# Fitting a helical minibinder to frataxin

A tryptophan sits on the β-sheet of frataxin from *Anaeramoeba flamelloides*, amid hydrophobic and polar side chains bordered by charged loops. This surface was the target for an 89-residue minibinder with two helices.

Target sequence: MKATSREIFSTPTEEPLTSQSNNFSEIERESFSKEMITEEYQPIYSEDRHTLVNFSQLAEKKLKELLTYLRQFEDDFISYDENYETFLEKGLLSIFFSLKGNYIINKHSGTQKIWFVSPLSGNDTFFYDCKVSNWINSEGQNLDQRLENELEIIIGKH

Starting binder: SKKEELKKELKKIKRKTHKLYFKLQEFLDGIAEEVNEVFEEKEEGELDEEEAEEALEEIIEKEEEGMADFYKALAKIQQEHQKVLRKYQ

Predicted structure:
Amino acid sequence: MKATSREIFSTPTEEPLTSQSNNFSEIERESFSKEMITEEYQPIYSEDRHTLVNFSQLAEKKLKELLTYLRQFEDDFISYDENYETFLEKGLLSIFFSLKGNYIINKHSGTQKIWFVSPLSGNDTFFYDCKVSNWINSEGQNLDQRLENELEIIIGKH
Amino acid sequence: SKKEELKKELKKIKRKTHKLYFKLQEFLDGIAEEVNEVFEEKEEGELDEEEAEEALEEIIEKEEEGMADFYKALAKIQQEHQKVLRKYQ
Repeated sequence: MKATSREIFSTPTEEPLTSQSNNFSEIERESFSKEMITEEYQPIYSEDRHTLVNFSQLAEKKLKELLTYLRQFEDDFISYDENYETFLEKGLLSIFFSLKGNYIINKHSGTQKIWFVSPLSGNDTFFYDCKVSNWINSEGQNLDQRLENELEIIIGKH
Repeated sequence: SKKEELKKELKKIKRKTHKLYFKLQEFLDGIAEEVNEVFEEKEEGELDEEEAEEALEEIIEKEEEGMADFYKALAKIQQEHQKVLRKYQ
């Protein structure tokens, strides 16, 4: 039994909210076959192994690209904040500003998304869109552009 | 000096944040192991497609709950961070 997430991330013991599993077993196979899968029903597992491998590789590539961008402009960030620091370790990209807080960008295997936590805008998630060959959020914003815009806001005031 | 005291406090904030990140990495590693286990059981025939979907949905809920709790912990550190900045402004 793994500890609940609340026990992992807090000092006081609190009972976590219990998740209730969805009951998707109500899907009838015969009716499903008759209706034909002509709509854009995406079976979660017909390609799950390839999707998981592709996700992990694509996410790792993206995080490395973001780190390269951050290192390219490191002098600008240090000029704004002498305590600026960034690192990428084990699928977690961290961008620290002592004057603003910390960005965290990491991959989530369950939802197969990149999680984006910003001291300016809060959290968001990005999925890989094959049509644009990049990571976008539910509003269609590109991850690269989102981060670049926020960093320009941080350093452009100083 | 005030500047040196500020630097010390900010270093403590950074240390707390890094400890929280280590816990996040362990949590997410566990989630990844659970996901991989579901795929293996499906490939071995121990789970059919519907059972694997249900198992993954439970893992996704666990992942989302964990991220919500992580965000609460991070927010506490950010509040402390802001108190430090106000103290030495």

Every structure and binding outcome here came from computation rather than experiment. Each variant was made from, and compared with, the best design so far, called the template. Residues belong to the binder unless assigned to the target.

## The target's N-terminal stretch and sheet

With F27N in helix 1, the binder's predicted hold on the target loosened. The phenylalanine had rested against target F9, whereas asparagine found no lasting partner. The binder shifted, and L20, K23 and L24 also left target F9, suggesting that the ring had supported a small hydrophobic cluster.

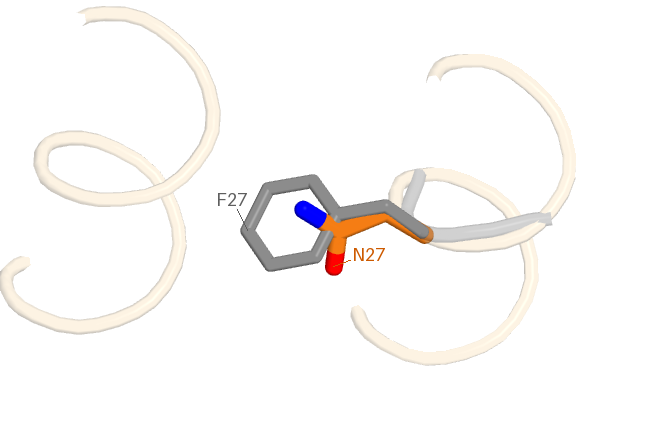
F27N with the old binder overlaid on the new pose, the old side chain gray and the new orange; target residues, blue in close-ups, are too distant to appear here. These views use one predicted model apiece and draw its polar contacts as dashes; only those that persist from model to model count as bonds in the text.

Once Q25K and E63L were introduced, the modelled interaction weakened sharply. In helix 1, Q25 had touched target L92 and hydrogen-bonded to the backbone of target E89, a residue that lysine only grazed. In helix 2, E63 had met target H108 and bonded to the backbone of target S109, G110 and T111. Leucine, whose side chain cannot make such bonds, lay against target I37 in a shifted pose. Neither mutation could be blamed alone.

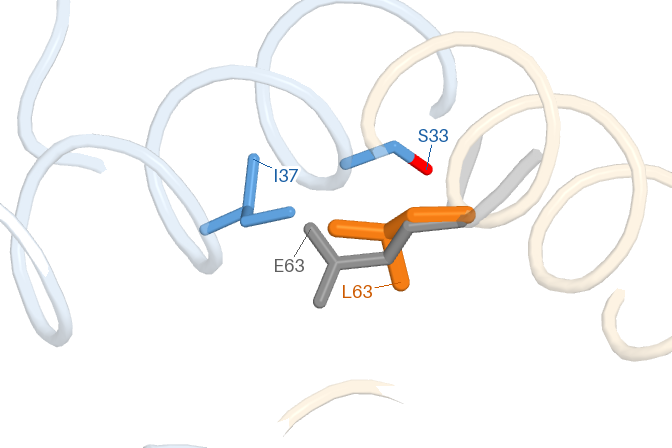
E63L with target S33 and I37, the old binder overlaid.

## Charged surfaces and the loop around target R49

Were the binder to take on E58K and E65D, the prediction ran, binding would hardly change. Position 58 had no stable partner in either form, and the shorter D65 gave up only a glancing touch on target S5. Further along helix 2, D69 lost hydrogen bonds to target S5 and R6, with no evident net cost.

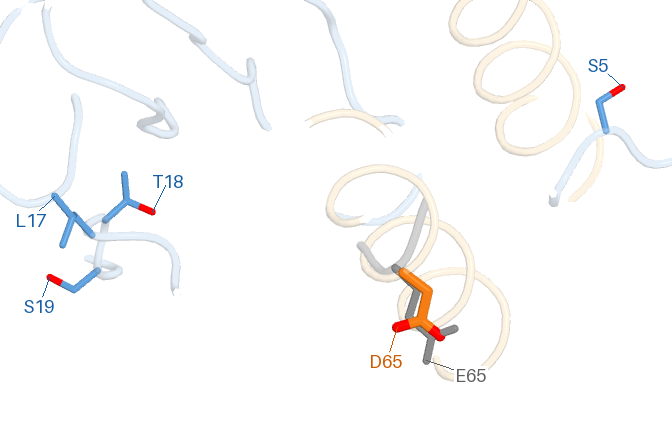
E65D with target S5, L17, T18 and S19.

With E43D, late in helix 1, the computed hold was essentially unchanged. Aspartate is one carbon shorter than glutamate, but it carries the same charge and still formed the salt bridge to target R49.

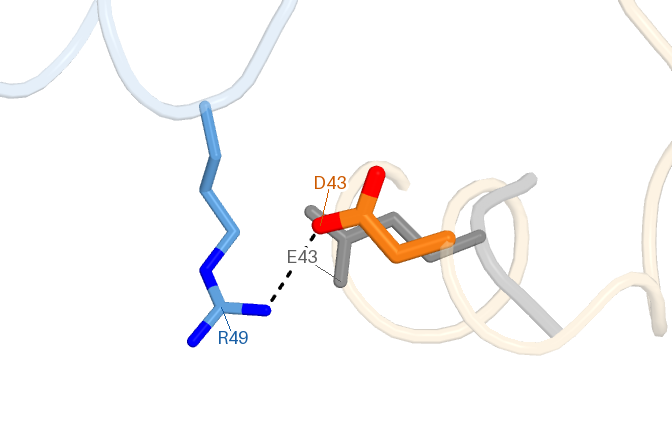
E43D beside target R49.

Once K14I and F39A entered helix 1, the predicted interaction weakened. Isoleucine kept the contact with target F96 but forfeited lysine's salt bridge to target E85. F39 had covered target D48, R49 and L52, while the small alanine met only target Y45 as the binder shifted. Either loss could have mattered.

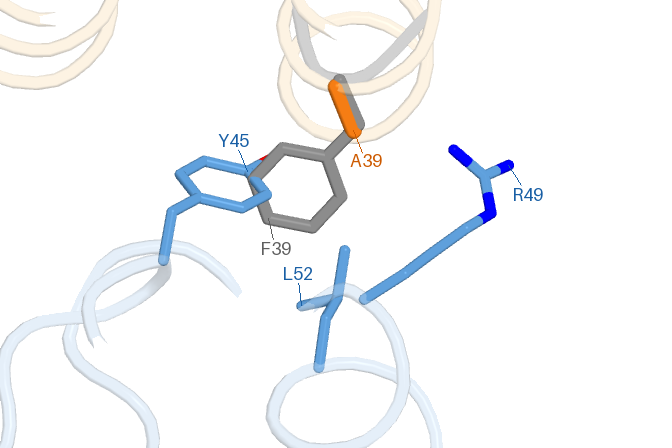
F39A with target Y45, R49 and L52, the old binder overlaid.

Taking on Q25T was expected to leave binding about the same. Threonine lost the backbone hydrogen bond to target E89 but stayed against target L92 and added target K90. The bond therefore seemed replaceable in this pose.

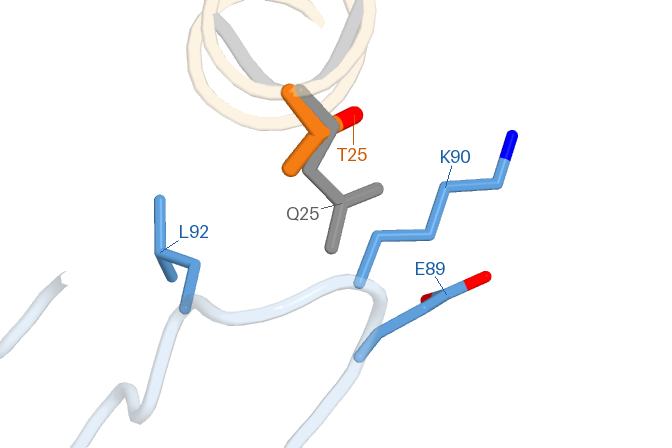
Q25T with target E89, K90 and L92, the old binder overlaid.

With E40S and D69E, one in each helix, the modelled grip scarcely changed. E40 had only brushed target R49, and serine had no regular partner. D69 had made hydrogen bonds to target S5 and R6 and a salt bridge to the latter, while glutamate, in a shifted pose, kept only the packing against target F9. That polar network again appeared dispensable.

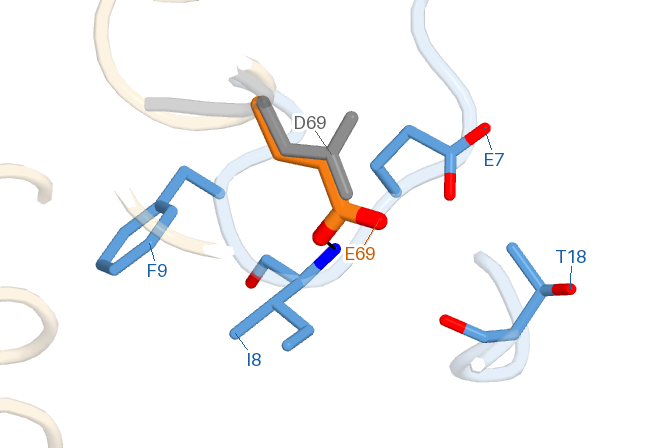
D69E with target E7, I8, F9 and T18, the old binder overlaid.

Once K42L was introduced in helix 1, the computed interaction persisted much as before. Lysine's salt bridge to target D48 and hydrogen bond to the backbone of target Y45 gave way to packing against target E47, and the binder shifted. The contacts did not explain why this was tolerated. The starting design remained the template.

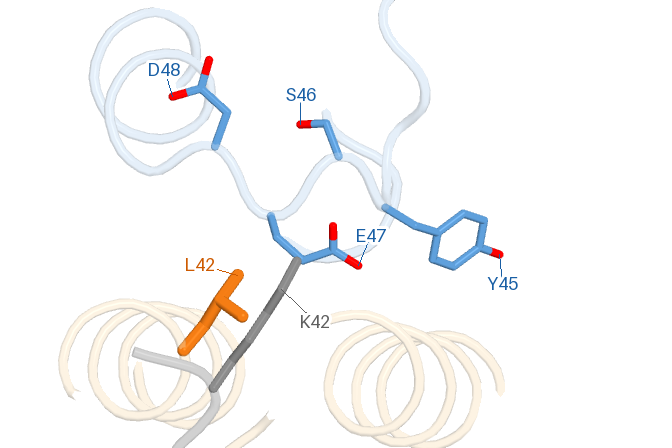
K42L with target Y45, S46, E47 and D48.

## The two ends of helix 1

Taking on L6F was predicted to improve binding, and this variant became the template. Leucine had made no persistent contact, and the larger ring merely skimmed target N83. Far away, L74 gained packing against target I104. So light a local contact left the gain largely unexplained.

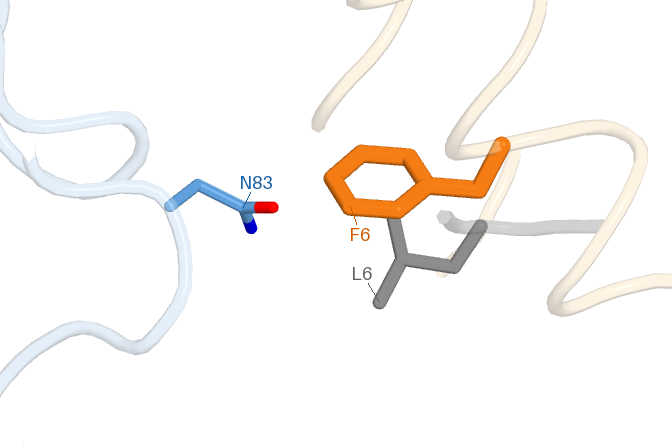
L6F near target N83.

With F39Y, the binder's computed hold loosened. Tyrosine kept phenylalanine's partners, target D48, R49 and L52, and added target E47. However, the pose shifted, Q25 left target L92, and E63 lost its bond to the backbone of target S109. Accommodating the hydroxyl may have cost more elsewhere than it earned locally.

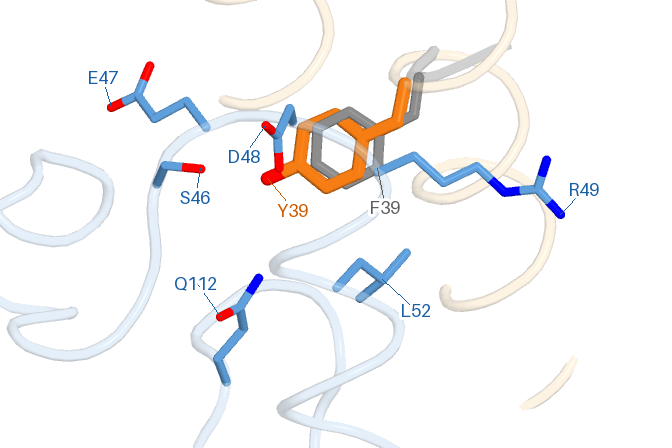
F39Y with target E47, D48, R49 and L52, the old binder overlaid.

Once F6T was introduced, the predicted interaction weakened greatly. The faint contact with target N83 vanished, L10 left target S98, and Q25 lost target E89 and L92. Phenylalanine, leucine and threonine thus fell in order of size at position 6, hinting that hydrophobic bulk there helped seat the helix indirectly.

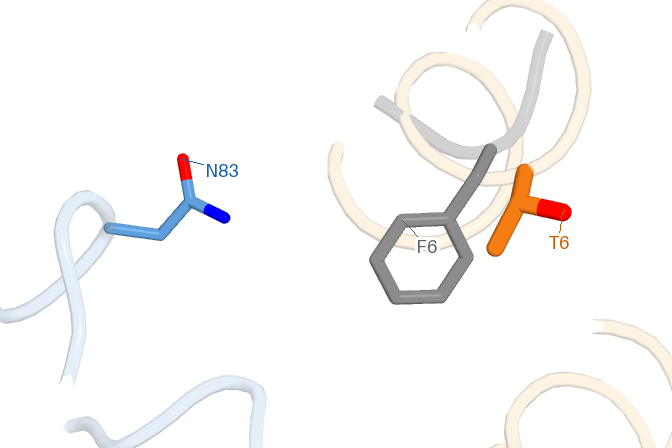
F6T near target N83.

Were the binder to take on E40L, the expected result would be a loss of binding. In this template, E40 lay against target R49 and formed a salt bridge with it, whereas neutral leucine hardly reached it. A new hydrogen bond from N36 to that arginine apparently did not compensate. E40S had been tolerated earlier, but in a template lacking this bridge.

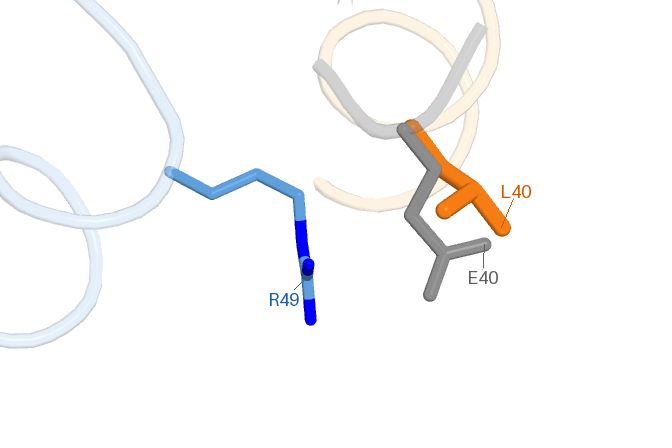
E40L beside target R49.

## Helix 2 and the target's helical flank

With E63M, the modelled hold tightened, and the mutation joined L6F in the template. Glutamate's contact with target H108 and backbone bonds to target S109, G110 and T111 were exchanged for packing against target I37. As the binder shifted, H18 bonded to target S94 and F22 met target F87, while Y21 left both.

Flexible, nonpolar methionine plausibly suited the isoleucine surface. Leucine had also reached it, however, so the earlier setback may have reflected either its branched shape or the accompanying Q25K.

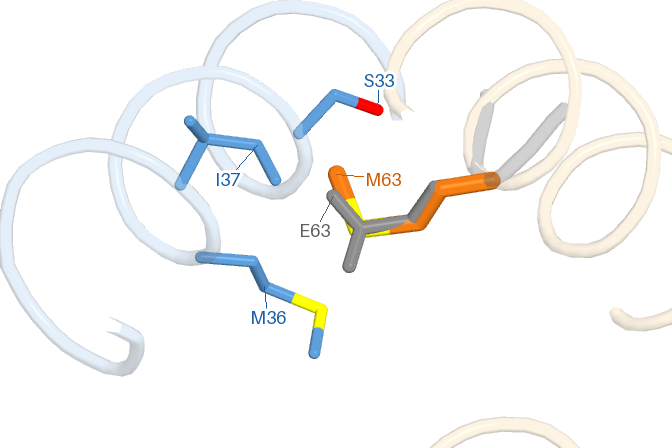
E63M with target S33, M36 and I37, the old binder overlaid.

Once E26D and Y71L were introduced, the predicted interaction strengthened, and both were carried forward. Position 26 in helix 1 had no steady partner before or after. Y71 had only grazed target F32, whereas leucine settled against that ring and target R29. With another shift, Y21 hydrogen-bonded to target E28, L74 met the same residue, and D29 reached target S109. A snugger fit at position 71 was a plausible cause, though no variant separated the two mutations.

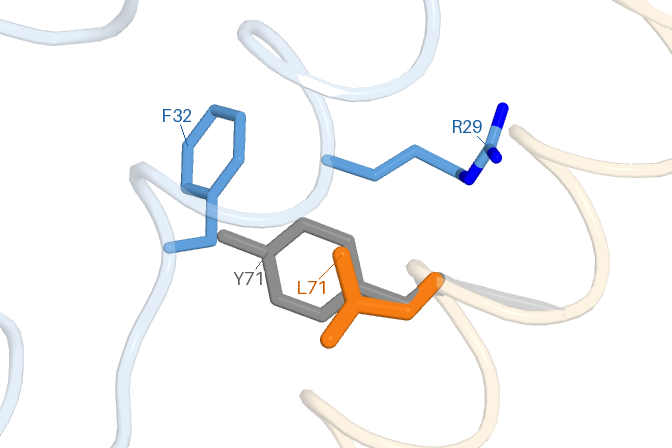
Y71L with target R29 and F32, the old binder overlaid.

## The middle of helix 1

Taking on Q25I and E49R was computed to bring a large loss of binding. Q25 had by now come to touch target H108 and hydrogen-bond to target N106. Isoleucine met target F87 instead, in a different pose, while position 49 in helix 2 had no lasting contact in either form. Losing the amide may have mattered more here than with Q25T in the starting pose, although an effect of the charge reversal could not be excluded.

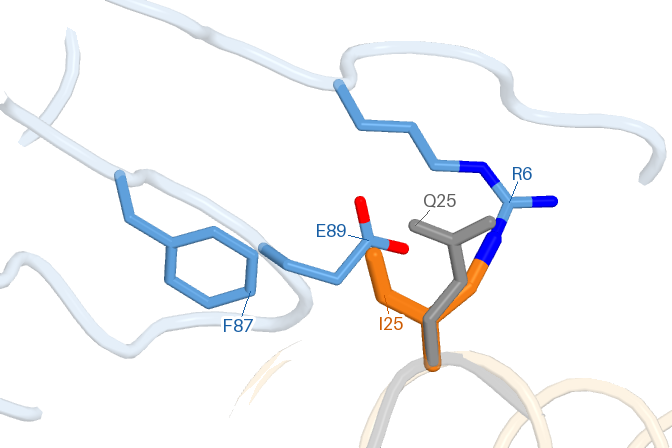
Q25I with target R6, F87 and E89, the old binder overlaid.

With Y21E, the predicted hold loosened drastically. Tyrosine had packed against target F32, I104 and V117 while hydrogen-bonding to target E28. The binder docked differently, with glutamate touching target L92 and I104 and bonding to target S94 and N102. A carboxylate was probably ill suited to a hydrophobic patch beside another acid.

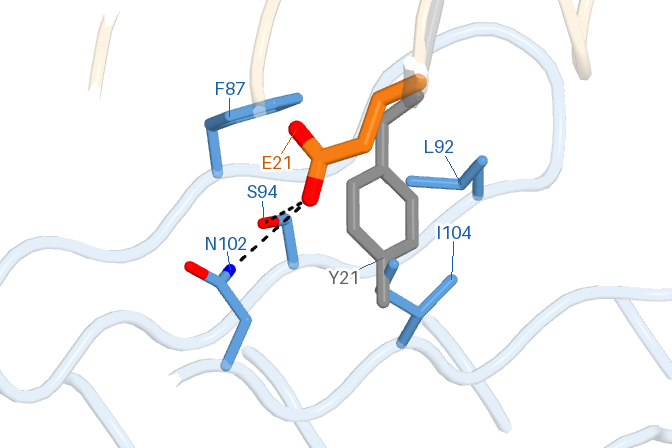
Y21E with target F87, L92, S94, N102 and I104, the old binder overlaid.

Once Y21L was introduced, the modelled interaction also weakened severely. Leucine lay against target F87, L92 and I104 in a changed pose, without tyrosine's links to target E28, F32 and V117. Together, the two replacements suggested that this position needed a broad ring, a hydrogen-bond donor, or both.

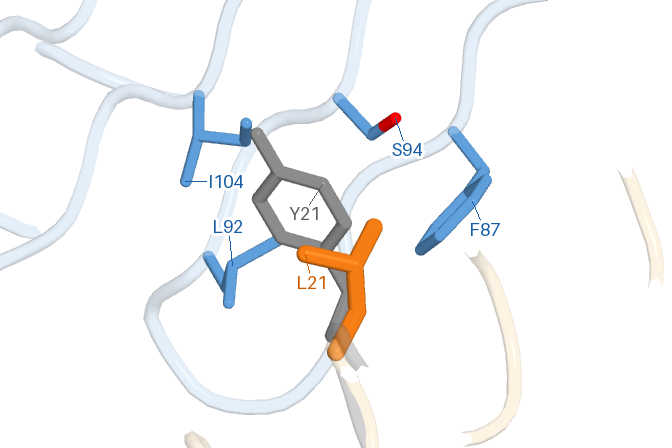
Y21L with target F87, L92, S94 and I104, the old binder overlaid.

## The whole interface

The best design carried L6F, E26D, E63M and Y71L. It was predicted to bind far better than the start, and its interface was modelled with confidence.

Final binder: SKKEEFKKELKKIKRKTHKLYFKLQDFLDGIAEEVNEVFEEKEEGELDEEEAEEALEEIIEKMEEGMADFLKALAKIQQEHQKVLRKYQ

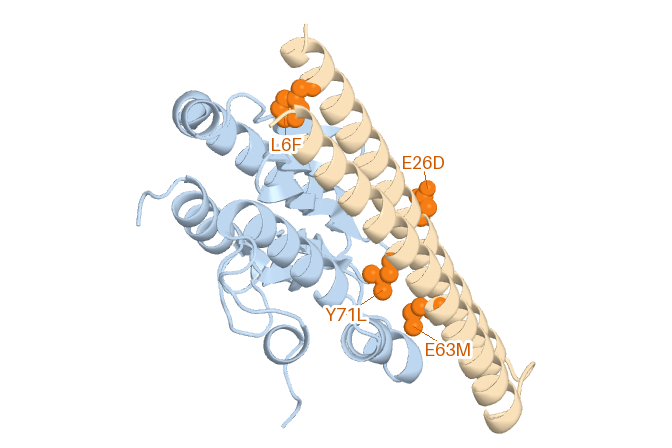
The final complex, with the target pale blue, the binder pale orange and the mutated side chains as orange spheres.

On helix 1, the predictions favored tyrosine at position 21, joining target E28 to the hydrophobic patch of target F32, I104 and V117. Around it, H18 and Q25 supplied hydrogen bonds to the sheet, K14 paired with target E85, F22 covered target F87 and L92, and L28 met the target's tryptophan, W115. On helix 2, they favored nonpolar side chains facing target I37 and F32: methionine at 63 and, tested only alongside D26, leucine at 71.

At the edges, the predictions favored phenylalanine at 6 and, in the earlier poses where they were tested, phenylalanines at 27 and 39 and a glutamate at 40 when it could pair with target R49. They argued most strongly against a small polar residue at 6, glutamate or leucine at 21, and the pairs Q25K with E63L and Q25I with E49R.